User: The target is the Novel toxin 16 domain-containing protein from Bradyrhizobium sp.

Target sequence: MVAVQQCSDAVKNFLQNNVNQICKPYPRRCRPGDSCQSMDDRIVQFSQCANARKTIDDVCFGGGDYGHQIAYTSARQDAAICVGLTPTAHRHDDS

Starting nanobody, numbered sequentially: EVQLVESGGGVVQPGGSLRLSCVASRIIVSLNNMAWYRQTPGNQRDWLATILSTGTTLYADSVKGRFTVSRDNAKNTVYLQMNSLRPEDTALYYCRDLFNDYWGQGTLVTVSS

Predicted starting complex, target first:
């Protein structure tokens, strides 16, 4: 279901361009063995994308746009994967 | 938990001005996209203005040119300056943290002649 647009076209276009700029260079998912710095960077990138998606959805579609909701959830999940791996990557476990 | 506390509402004559404040705790307002909404009885909350973490501001057409959103990062506070107030601006005004989906309790603005 596509929710009704509740913001002006100018506001929607600005927020969509913001989503495109932040989310278009979408990093690959974190994996075991990625460096701590690269995982920290991806946490930021995925979180910023999720925030951009939620902002346009909330402002323009009342939180009801299915496409933005799916993309938001995916970006949140991708950030969470990096968070879950970060302690392992920062800790040398040669035990 | 995140706490957003709005203040500054009151009774004002048409054409008057008010400044609303939203003080946040447990989030950093400059790292979040923050918004103002309002609600009249029997209606859903209407989006009015957003300040993005970048500092960019966006407005609904109904308030553009009359309302200004801003923030003071040192005080962790978001403001809504409301000028040229009209009776139809009478509403309960809410601050919202868009990313975490937290709302304040609202502050009442009444514009009456």
């Amino acid at each position: 279901m596509v929710a009704v647009q509740q913001c002006s076209d100018a506001v929607k276009n600005f927020l969509q361009n913001n989503v495109n700029q932040i989310c278009k260079p979408y990093p690959r998912r974190c994996r075991p063995g990625d460096s701590c710095q690269s995982m920290d960077d991806r946490i930021v990138q995925f979180s910023q994308c999720a925030n951009a998606r939620k902002t346009i959805d909330d402002v323009c579609f009342g939180g009801g746009d299915y496409g933005h909701q799916i993309a938001y959830t995916s970006a949140r999940q991708d950030a969470a994967i990096c968070v879950g791996l970060t302690p392992t990557a920062h800790r040398h476990d040669d035990s | 938990e995140v706490q957003l506390v709005e203040s500054g509402g009151g009774v004002v004559q048409p054409g008057g001005s008010l400044r609303l404040s939203c003080v946040a705790s447990r989030i950093i307002v400059s790292l979040n996209n923050m918004a103002w909404y309002r609600q009249t009885p029997g209606n859903q909350r209407d989006w009015l203005a957003t300040i993005l973490s970048t500092g960019t501001t966006l407005y609904a057409d109904s308030v553009k040119g009359r309302f200004t959103v801003s923030r003071d990062n040192a005080k962790n506070t978001v403001y809504l300056q409301m000028n040229s107030l009209r009776p139809e601006d009478t509403a309960l005004y809410y601050c919202r943290d868009l990313f975490n989906d937290y709302w304040g309790q609202g502050t009442l603005v009444t514009v009456s002649s």

All structures and binding effects here are computational predictions, with no experimental measurements behind them.

Would you expect the replacements T50Q, T56K, R96K and F99Y together to destabilise the complex?

Reply: Yes, it is likely destabilised severely. In the starting binder's CDR2, Thr50 grazes target Val59 and Thr56 rests on target Phe14. In CDR3, Arg96 forms a salt bridge with target Asp58, and Phe99 lies against target Ala50 and Asn51. The mutant has no reliable pose, and no single replacement can be blamed.

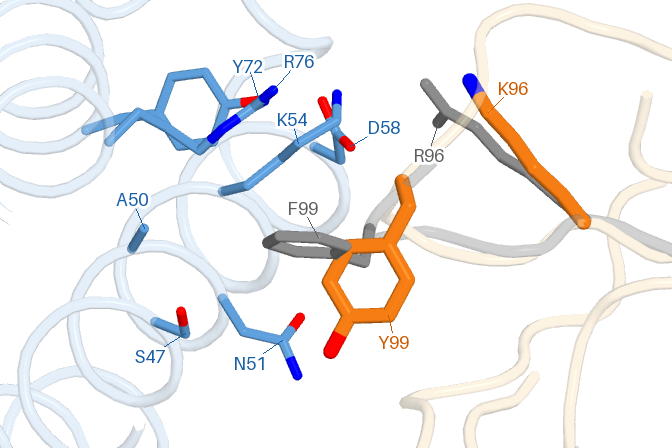
F99Y and R96K laid onto the earlier pose near target Asn51, Lys54 and Asp58, with old side chains gray, new ones orange and target residues blue. The close-ups each come from a single predicted structure, whose polar contacts are dashed; the text goes by what most predictions agree on, which may be fewer bonds.

User: Can you tell me whether T50Y alone damages the interface?

Reply: Yes, binding likely suffers badly. Binder Thr50 only brushes target Val59, and with tyrosine no convincing pose emerges. A light contact need not mean spare room, and the ring may be too bulky.

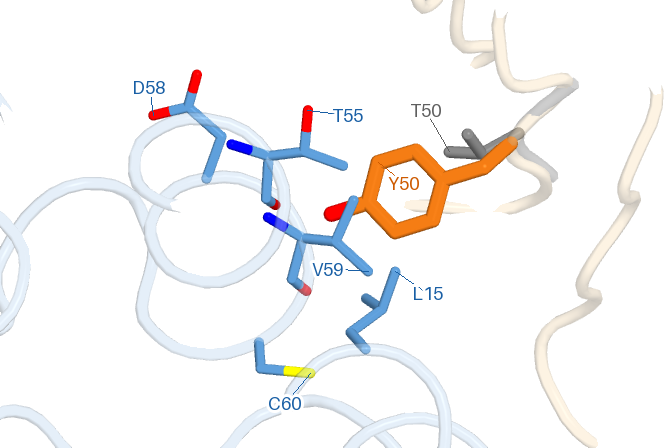
T50Y laid onto the earlier pose near target Leu15, Thr55 and Val59.

User: Describe the predicted binding consequence of L58G.

Reply: Decline, and a steep one. Leu58 in the binder's CDR2 sits against Phe14 and Leu15, a hydrophobic patch on a target helix. Glycine has no side chain to cover it, which may be why the mutant finds no dependable pose.

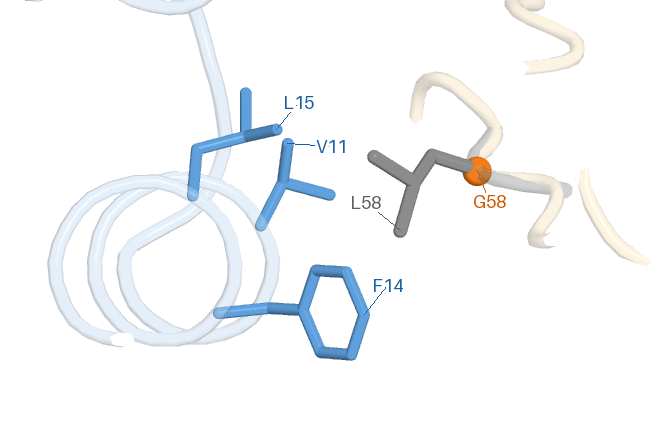
L58G laid onto the earlier pose beside target Val11, Phe14 and Leu15.

User: Is binding impaired by D101I?

Reply: Yes, it is predicted to be heavily impaired. Asp101 in the binder's CDR3 lies against target Lys54, but also near the like-charged target Asp58. Isoleucine removes that repulsion, yet no trustworthy pose results. Losing a negative charge beside the lysine may cost more, though the contacts don't settle it.

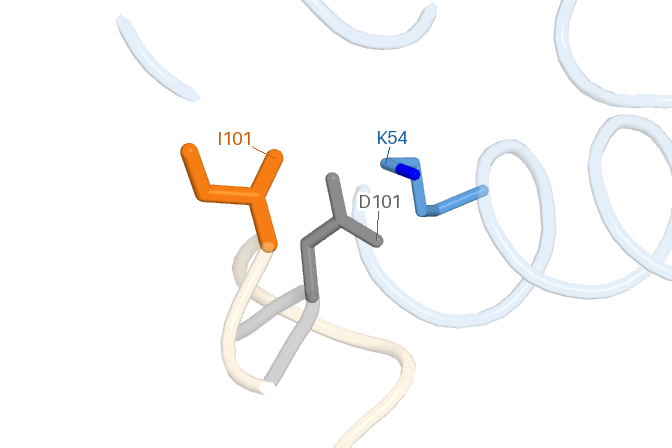
D101I beside target Lys54.

User: Does the L58K mutant hold on to the target more tightly?

Reply: Seemingly not; its predicted grip loosens drastically, leaving no clear pose. Where binder Leu58 covers target Phe14 and Leu15, lysine would bring a charge to a greasy surface. Having a long side chain is apparently not enough.

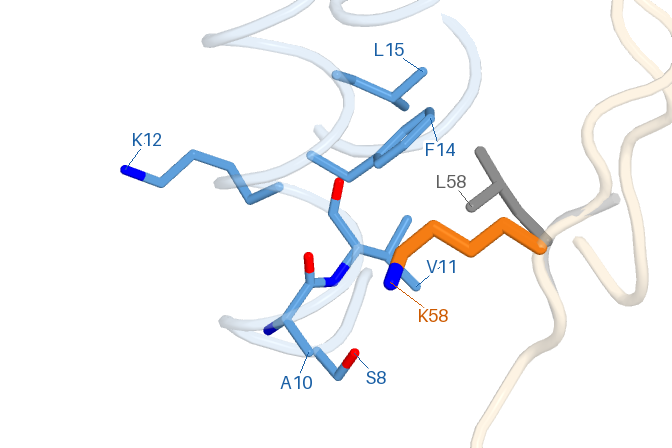
L58K laid onto the earlier pose near target Val11, Lys12, Phe14 and Leu15.

User: True or false: the L98V mutant binds less tightly than the working design, which is still the starting one.

Reply: True, it is predicted to bind less tightly. Leu98 in the binder's CDR3 skims target Lys54, Thr55, Asp58 and Val59. Valine settles against Lys54 and Thr55, but the shorter side chain no longer reaches the other two, and binder Arg96 stops packing against target Asp58. Weaker engagement around that aspartate may be the cost.

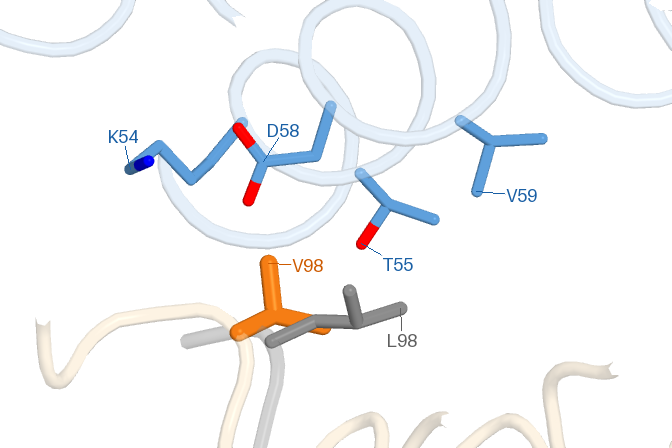
L98V with target Lys54, Thr55, Asp58 and Val59.

User: Would you expect L52I, T56S, L58W and F99D together to destabilise the complex?

Reply: Yes, it is likely much less stable. The binder docks differently, with its CDR2 residues 52, 56 and 58 leaving target Phe14 and Leu15 for Ser74, Arg29 and Ile70, respectively. Binder Asp99 abandons target Ala50 and Asn51 and forms salt bridges with target Lys24 and Arg53. Attractive charge pairs in another pose evidently need not make up for the original interface.

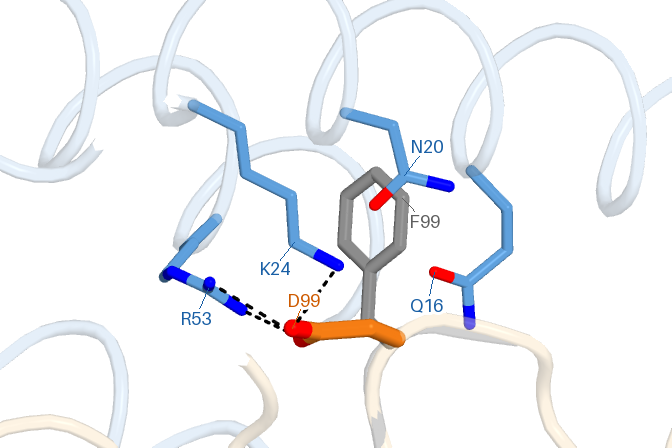
F99D near target Asn20, Lys24 and Arg53, with the old binder laid onto the new pose.

User: Can you tell me whether L58F damages the interface?

Reply: Yes, binding likely suffers greatly. Phenylalanine keeps the leucine's contacts with target Phe14 and Leu15 and adds Val11 and Val59, but the pose shifts. The binder's framework residues Tyr37 and Trp47 now meet target Asp58, while Trp47 loses target Val11 and binder Thr56 loses target Phe14. The position seems to need leucine's size and shape as well as its hydrophobicity.

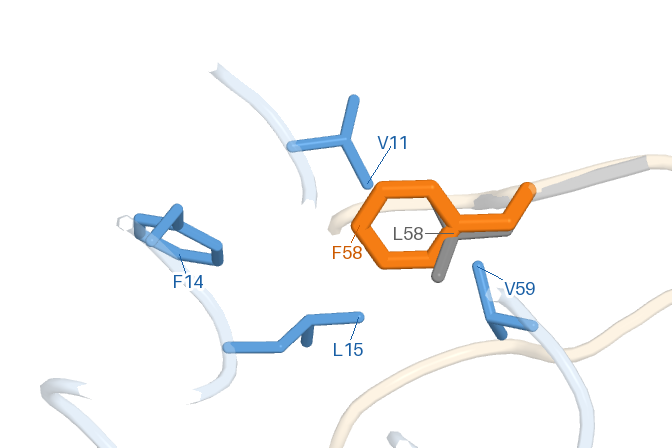
L58F among target Val11, Phe14, Leu15 and Val59, with the old binder laid onto the new pose.

User: What is the predicted binding consequence of L98H?

Reply: Improvement. Where leucine makes only glancing contacts, binder His98 packs against target Thr55 and Asp58, hydrogen-bonds to Asp58 and makes a backbone hydrogen bond with target Lys54. Asn33 in the binder's CDR1 also gains a hydrogen bond to target Asn51. A polar ring plausibly suits this polar stretch of helix. This mutant becomes the working design.

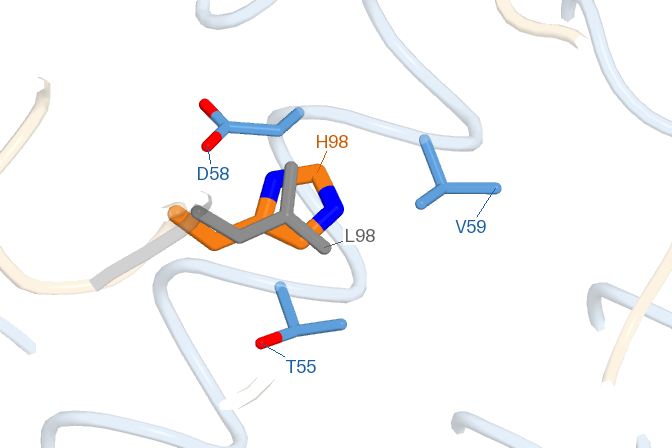
L98H with target Thr55, Asp58 and Val59.

User: Is binding impaired by F99L?

Reply: No, it is predicted to be preserved. Binder Phe99 now touches target Ala50, Asn51, Tyr72 and Arg76. Leucine keeps all but Arg76, while binder Arg96 loses its packing on target Asp58. An aromatic ring appears dispensable here, but with no gain the working design keeps Phe99.

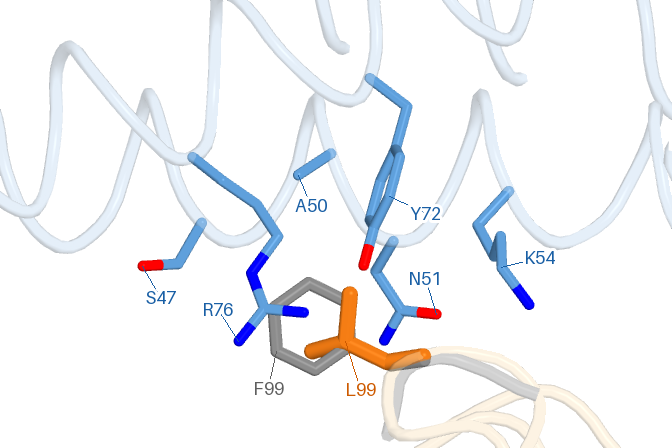
F99L near target Ala50, Asn51, Tyr72 and Arg76.

User: Does a mutant with L31R, N32Y, R96H and F99L hold on more tightly?

Reply: Seemingly yes, according to the prediction. In the binder's CDR1, Leu31 and Asn32 hardly reach target Asn51. Arg31 extends to target Val44 and Asp94 and makes a backbone hydrogen bond with Gln48, while Tyr32 lies across target Ser47, Gln48 and Asn51. Binder Leu99 adds backbone hydrogen bonds with target Tyr72 and Arg76, and binder Leu52 now rests on target Asn18. Binder His96 gives up arginine's salt bridge to target Asp58.

The broader CDR1 contact may outweigh that loss, but no replacement can take the credit alone. All four enter the working design.

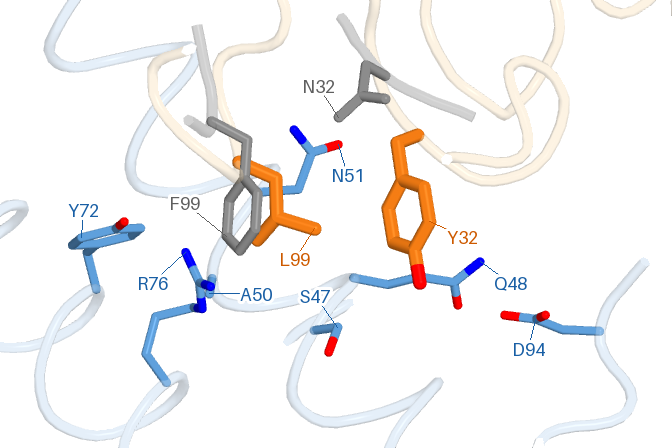
F99L and N32Y near target Ser47, Gln48, Asn51, Tyr72 and Arg76.

User: True or false: the L52R mutant binds less tightly than the working design.

Reply: True, it is predicted to bind far less tightly. Binder Leu52 packs against target Asn18, close to Phe14 and Leu15. No credible pose is found with arginine, whose length and charge probably fit poorly at the edge of that hydrophobic patch.

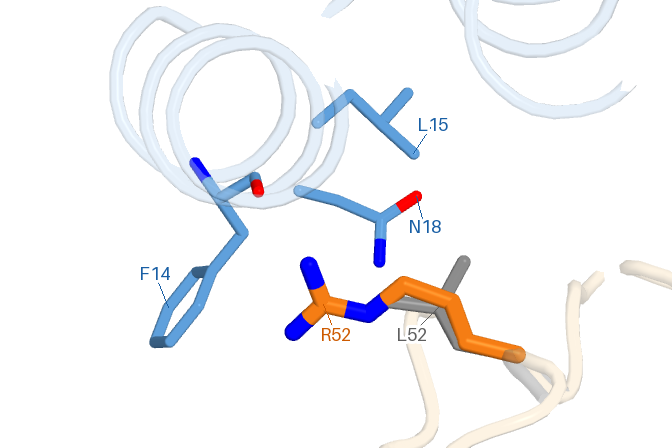
L52R laid onto the earlier pose near target Phe14, Leu15 and Asn18.

User: Would you expect R31K, Y32T, H98A and N100Y together to destabilise the complex?

Reply: No, stability likely stays about the same. Binder Lys31 loses arginine's reach, Thr32 trades tyrosine's packing for a hydrogen bond to target Asn51, and Ala98 retains only target Lys54. In CDR3, Tyr100 packs on target Arg76, where asparagine makes a hydrogen bond. Binder Leu52 and Thr56 gain contact with target Phe14, which may compensate, though the contacts don't fully explain the tie. None of these replacements is kept.

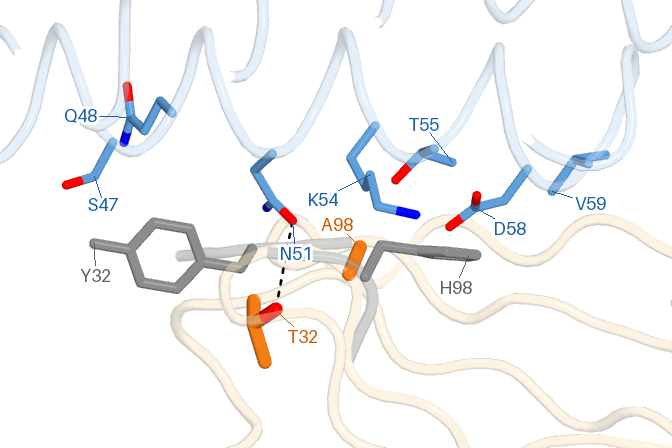
H98A and Y32T near target Gln48, Asn51, Lys54 and Asp58.

User: Can you tell me whether T54S damages the interface?

Reply: No, binding likely holds. Thr54 in the binder's CDR2 just grazes target Asn18, and serine makes no lasting contact. Binder Leu52 moves from target Asn18 to Phe14, joined by binder Thr56. The threonine's methyl group seems to matter little, and the working design is unchanged.

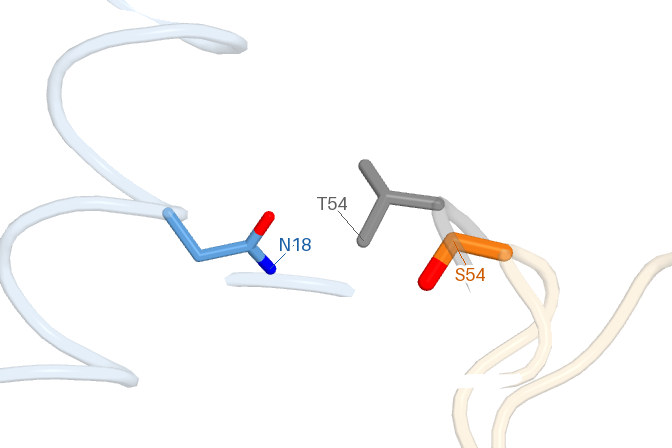
T54S beside target Asn18.

User: Give me a verdict on the predicted binding consequence of S53Q.

Reply: Improvement. Ser53 in the binder's CDR2 scarcely reaches target Ile22. The longer glutamine packs against it and hydrogen-bonds to target Asn18, so both reach and an amide tip seem useful. Binder Thr56 regains target Phe14, and binder Asp97 gains a backbone hydrogen bond with target Asn51. Binder Asp101 loses a salt bridge to target Lys54 but also escapes the repulsion of target Asp58. The working design takes on S53Q.

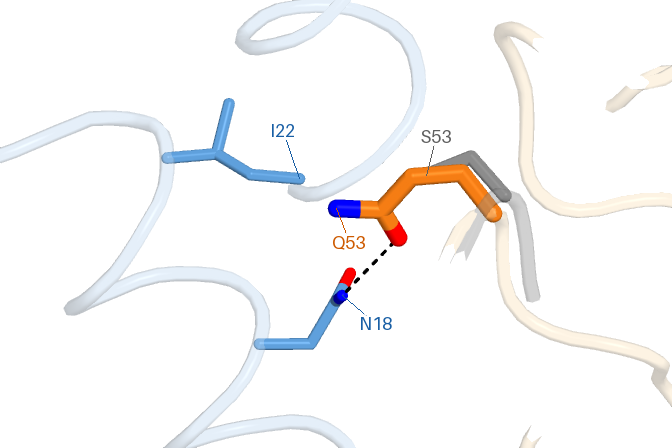
S53Q with target Asn18 and Ile22.

User: Is binding impaired by I28M, Y32G, Q53M and L99V together?

Reply: Yes, it is predicted to be impaired. Binder Ile28 brushes target Asp94, and Tyr32 by now hydrogen-bonds to it, but neither Met28 nor Gly32 holds any steady contact. Met53 loses target Asn18 and Ile22, and Val99 keeps only target Asn51. The pose shifts, and binder Arg31 loses target Val44, Gln48 and a salt bridge to Asp94. New bonds from CDR3 to target Lys54 and Asp58 apparently don't compensate.

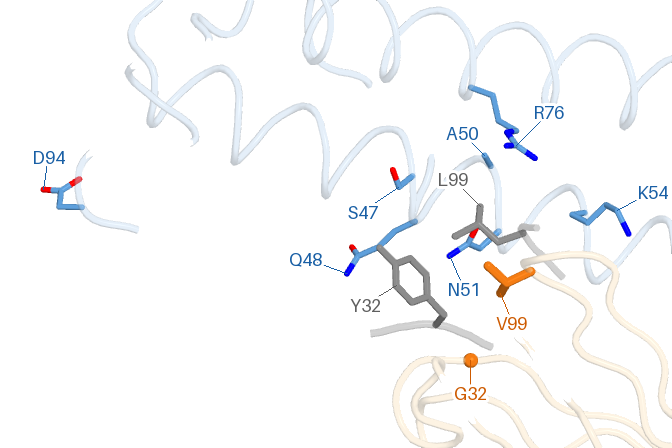
L99V and Y32G near target Ser47, Gln48, Asn51, Arg76 and Asp94.

User: Does a mutant with Y32F, L52D, T56S and L99V hold on more tightly?

Reply: Seemingly not; its modelled grip loosens. Binder Phe32 keeps the ring's packing but lacks the hydroxyl that bonds to target Asp94, and binder Arg31 loses its salt bridge there too. Binder Asp52 only skirts target Phe14 and Asn18, while Ser56 still touches Phe14. Binder Val99 lacks leucine's backbone hydrogen bonds with target Tyr72 and Arg76. Any of these losses could contribute.

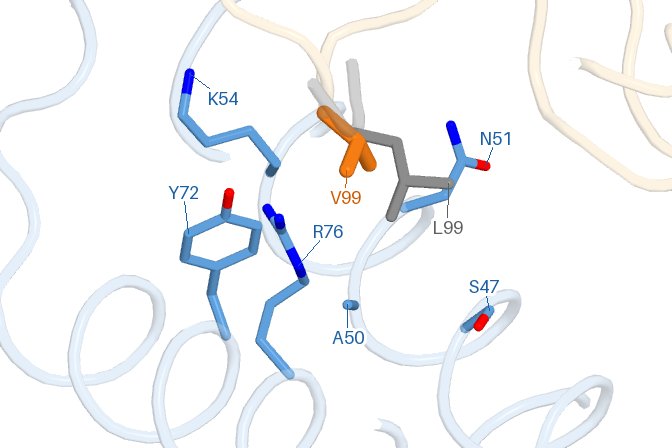
L99V near target Asn51, Tyr72 and Arg76.

User: True or false: the Q53Y mutant binds less tightly than the working design.

Reply: True, its predicted binding is weaker. Tyrosine gives up glutamine's hydrogen bond to target Asn18 and only brushes target Ile22, Gln48 and Asn51. Binder Arg31 again loses target Val44, Gln48 and Asp94, while CDR3 gains bonds to target Lys54 and Asp58. Glutamine's benefit therefore seems to come from its particular fit rather than from bulk.

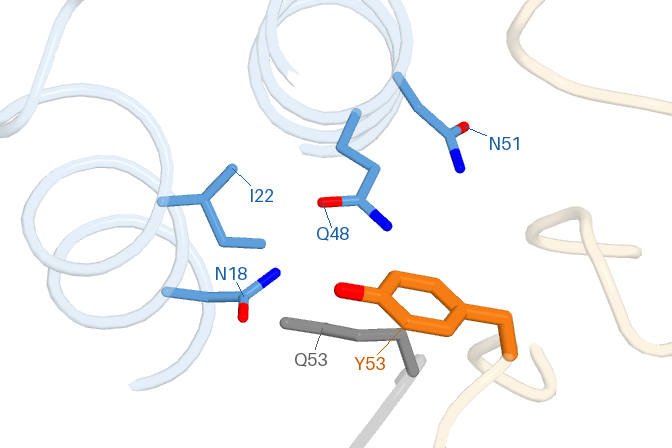
Q53Y near target Asn18, Ile22, Gln48 and Asn51.

User: Would you expect H98Y to destabilise the complex?

Reply: No, stability likely stays much the same. Like histidine, binder Tyr98 packs on target Lys54, Thr55 and Asp58, and it adds Val59 while losing the hydrogen bond to Asp58. Binder Asp101 regains its salt bridge to target Lys54, but binder Tyr32 lets go of target Asp94. The changes appear to cancel, and His98 stays.

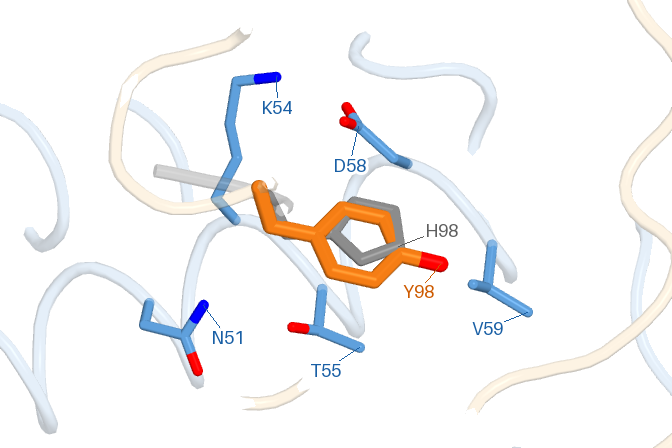
H98Y with target Lys54, Thr55, Asp58 and Val59.

User: Which design is best overall?

Reply: The working design carrying L31R, N32Y, S53Q, R96H, L98H and F99L. It is predicted to bind far better than the start, with a confidently modelled interface.

Final sequence: EVQLVESGGGVVQPGGSLRLSCVASRIIVSRYNMAWYRQTPGNQRDWLATILQTGTTLYADSVKGRFTVSRDNAKNTVYLQMNSLRPEDTALYYCHDHLNDYWGQGTLVTVSS

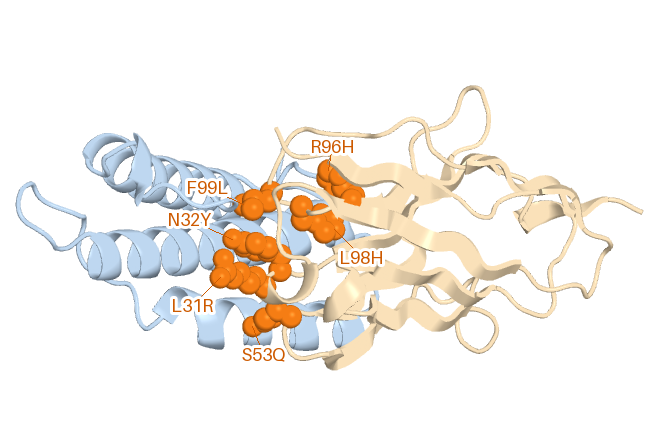
The whole final complex, with the target pale blue, the binder pale orange and side chains that differ from the start as orange spheres.

User: What does this target want from a binder?

Reply: The predictions favor hydrophobic cover over target Val11, Phe14, Leu15 and Val59, supplied by binder Trp47, Thr56 and Leu58. At position 58, leucine does far better than glycine, lysine or phenylalanine. Beside that patch, they favor binder Leu52 against target Asn18, and Gln53 bridging target Asn18 and Ile22.

Along the target helix from Val44 to Asp58, they favor packing combined with hydrogen bonds. Binder Asn33 bonds to target Asn51 and Thr55, and His98 to target Asp58, though tyrosine serves about as well at 98. Leucine at binder position 99 fits between this helix and target Tyr72 and Arg76, and scores like phenylalanine when swapped alone. Binder Arg31 and Tyr32 extend the interface to Asp94 in a target loop, although their benefit is seen only in combination and a mutant lacking both holds level.

The predictions argue against tyrosine at binder position 50 or 53, arginine at 52, valine at 98 and isoleucine at 101, and against adding contacts at the price of displacing the pose.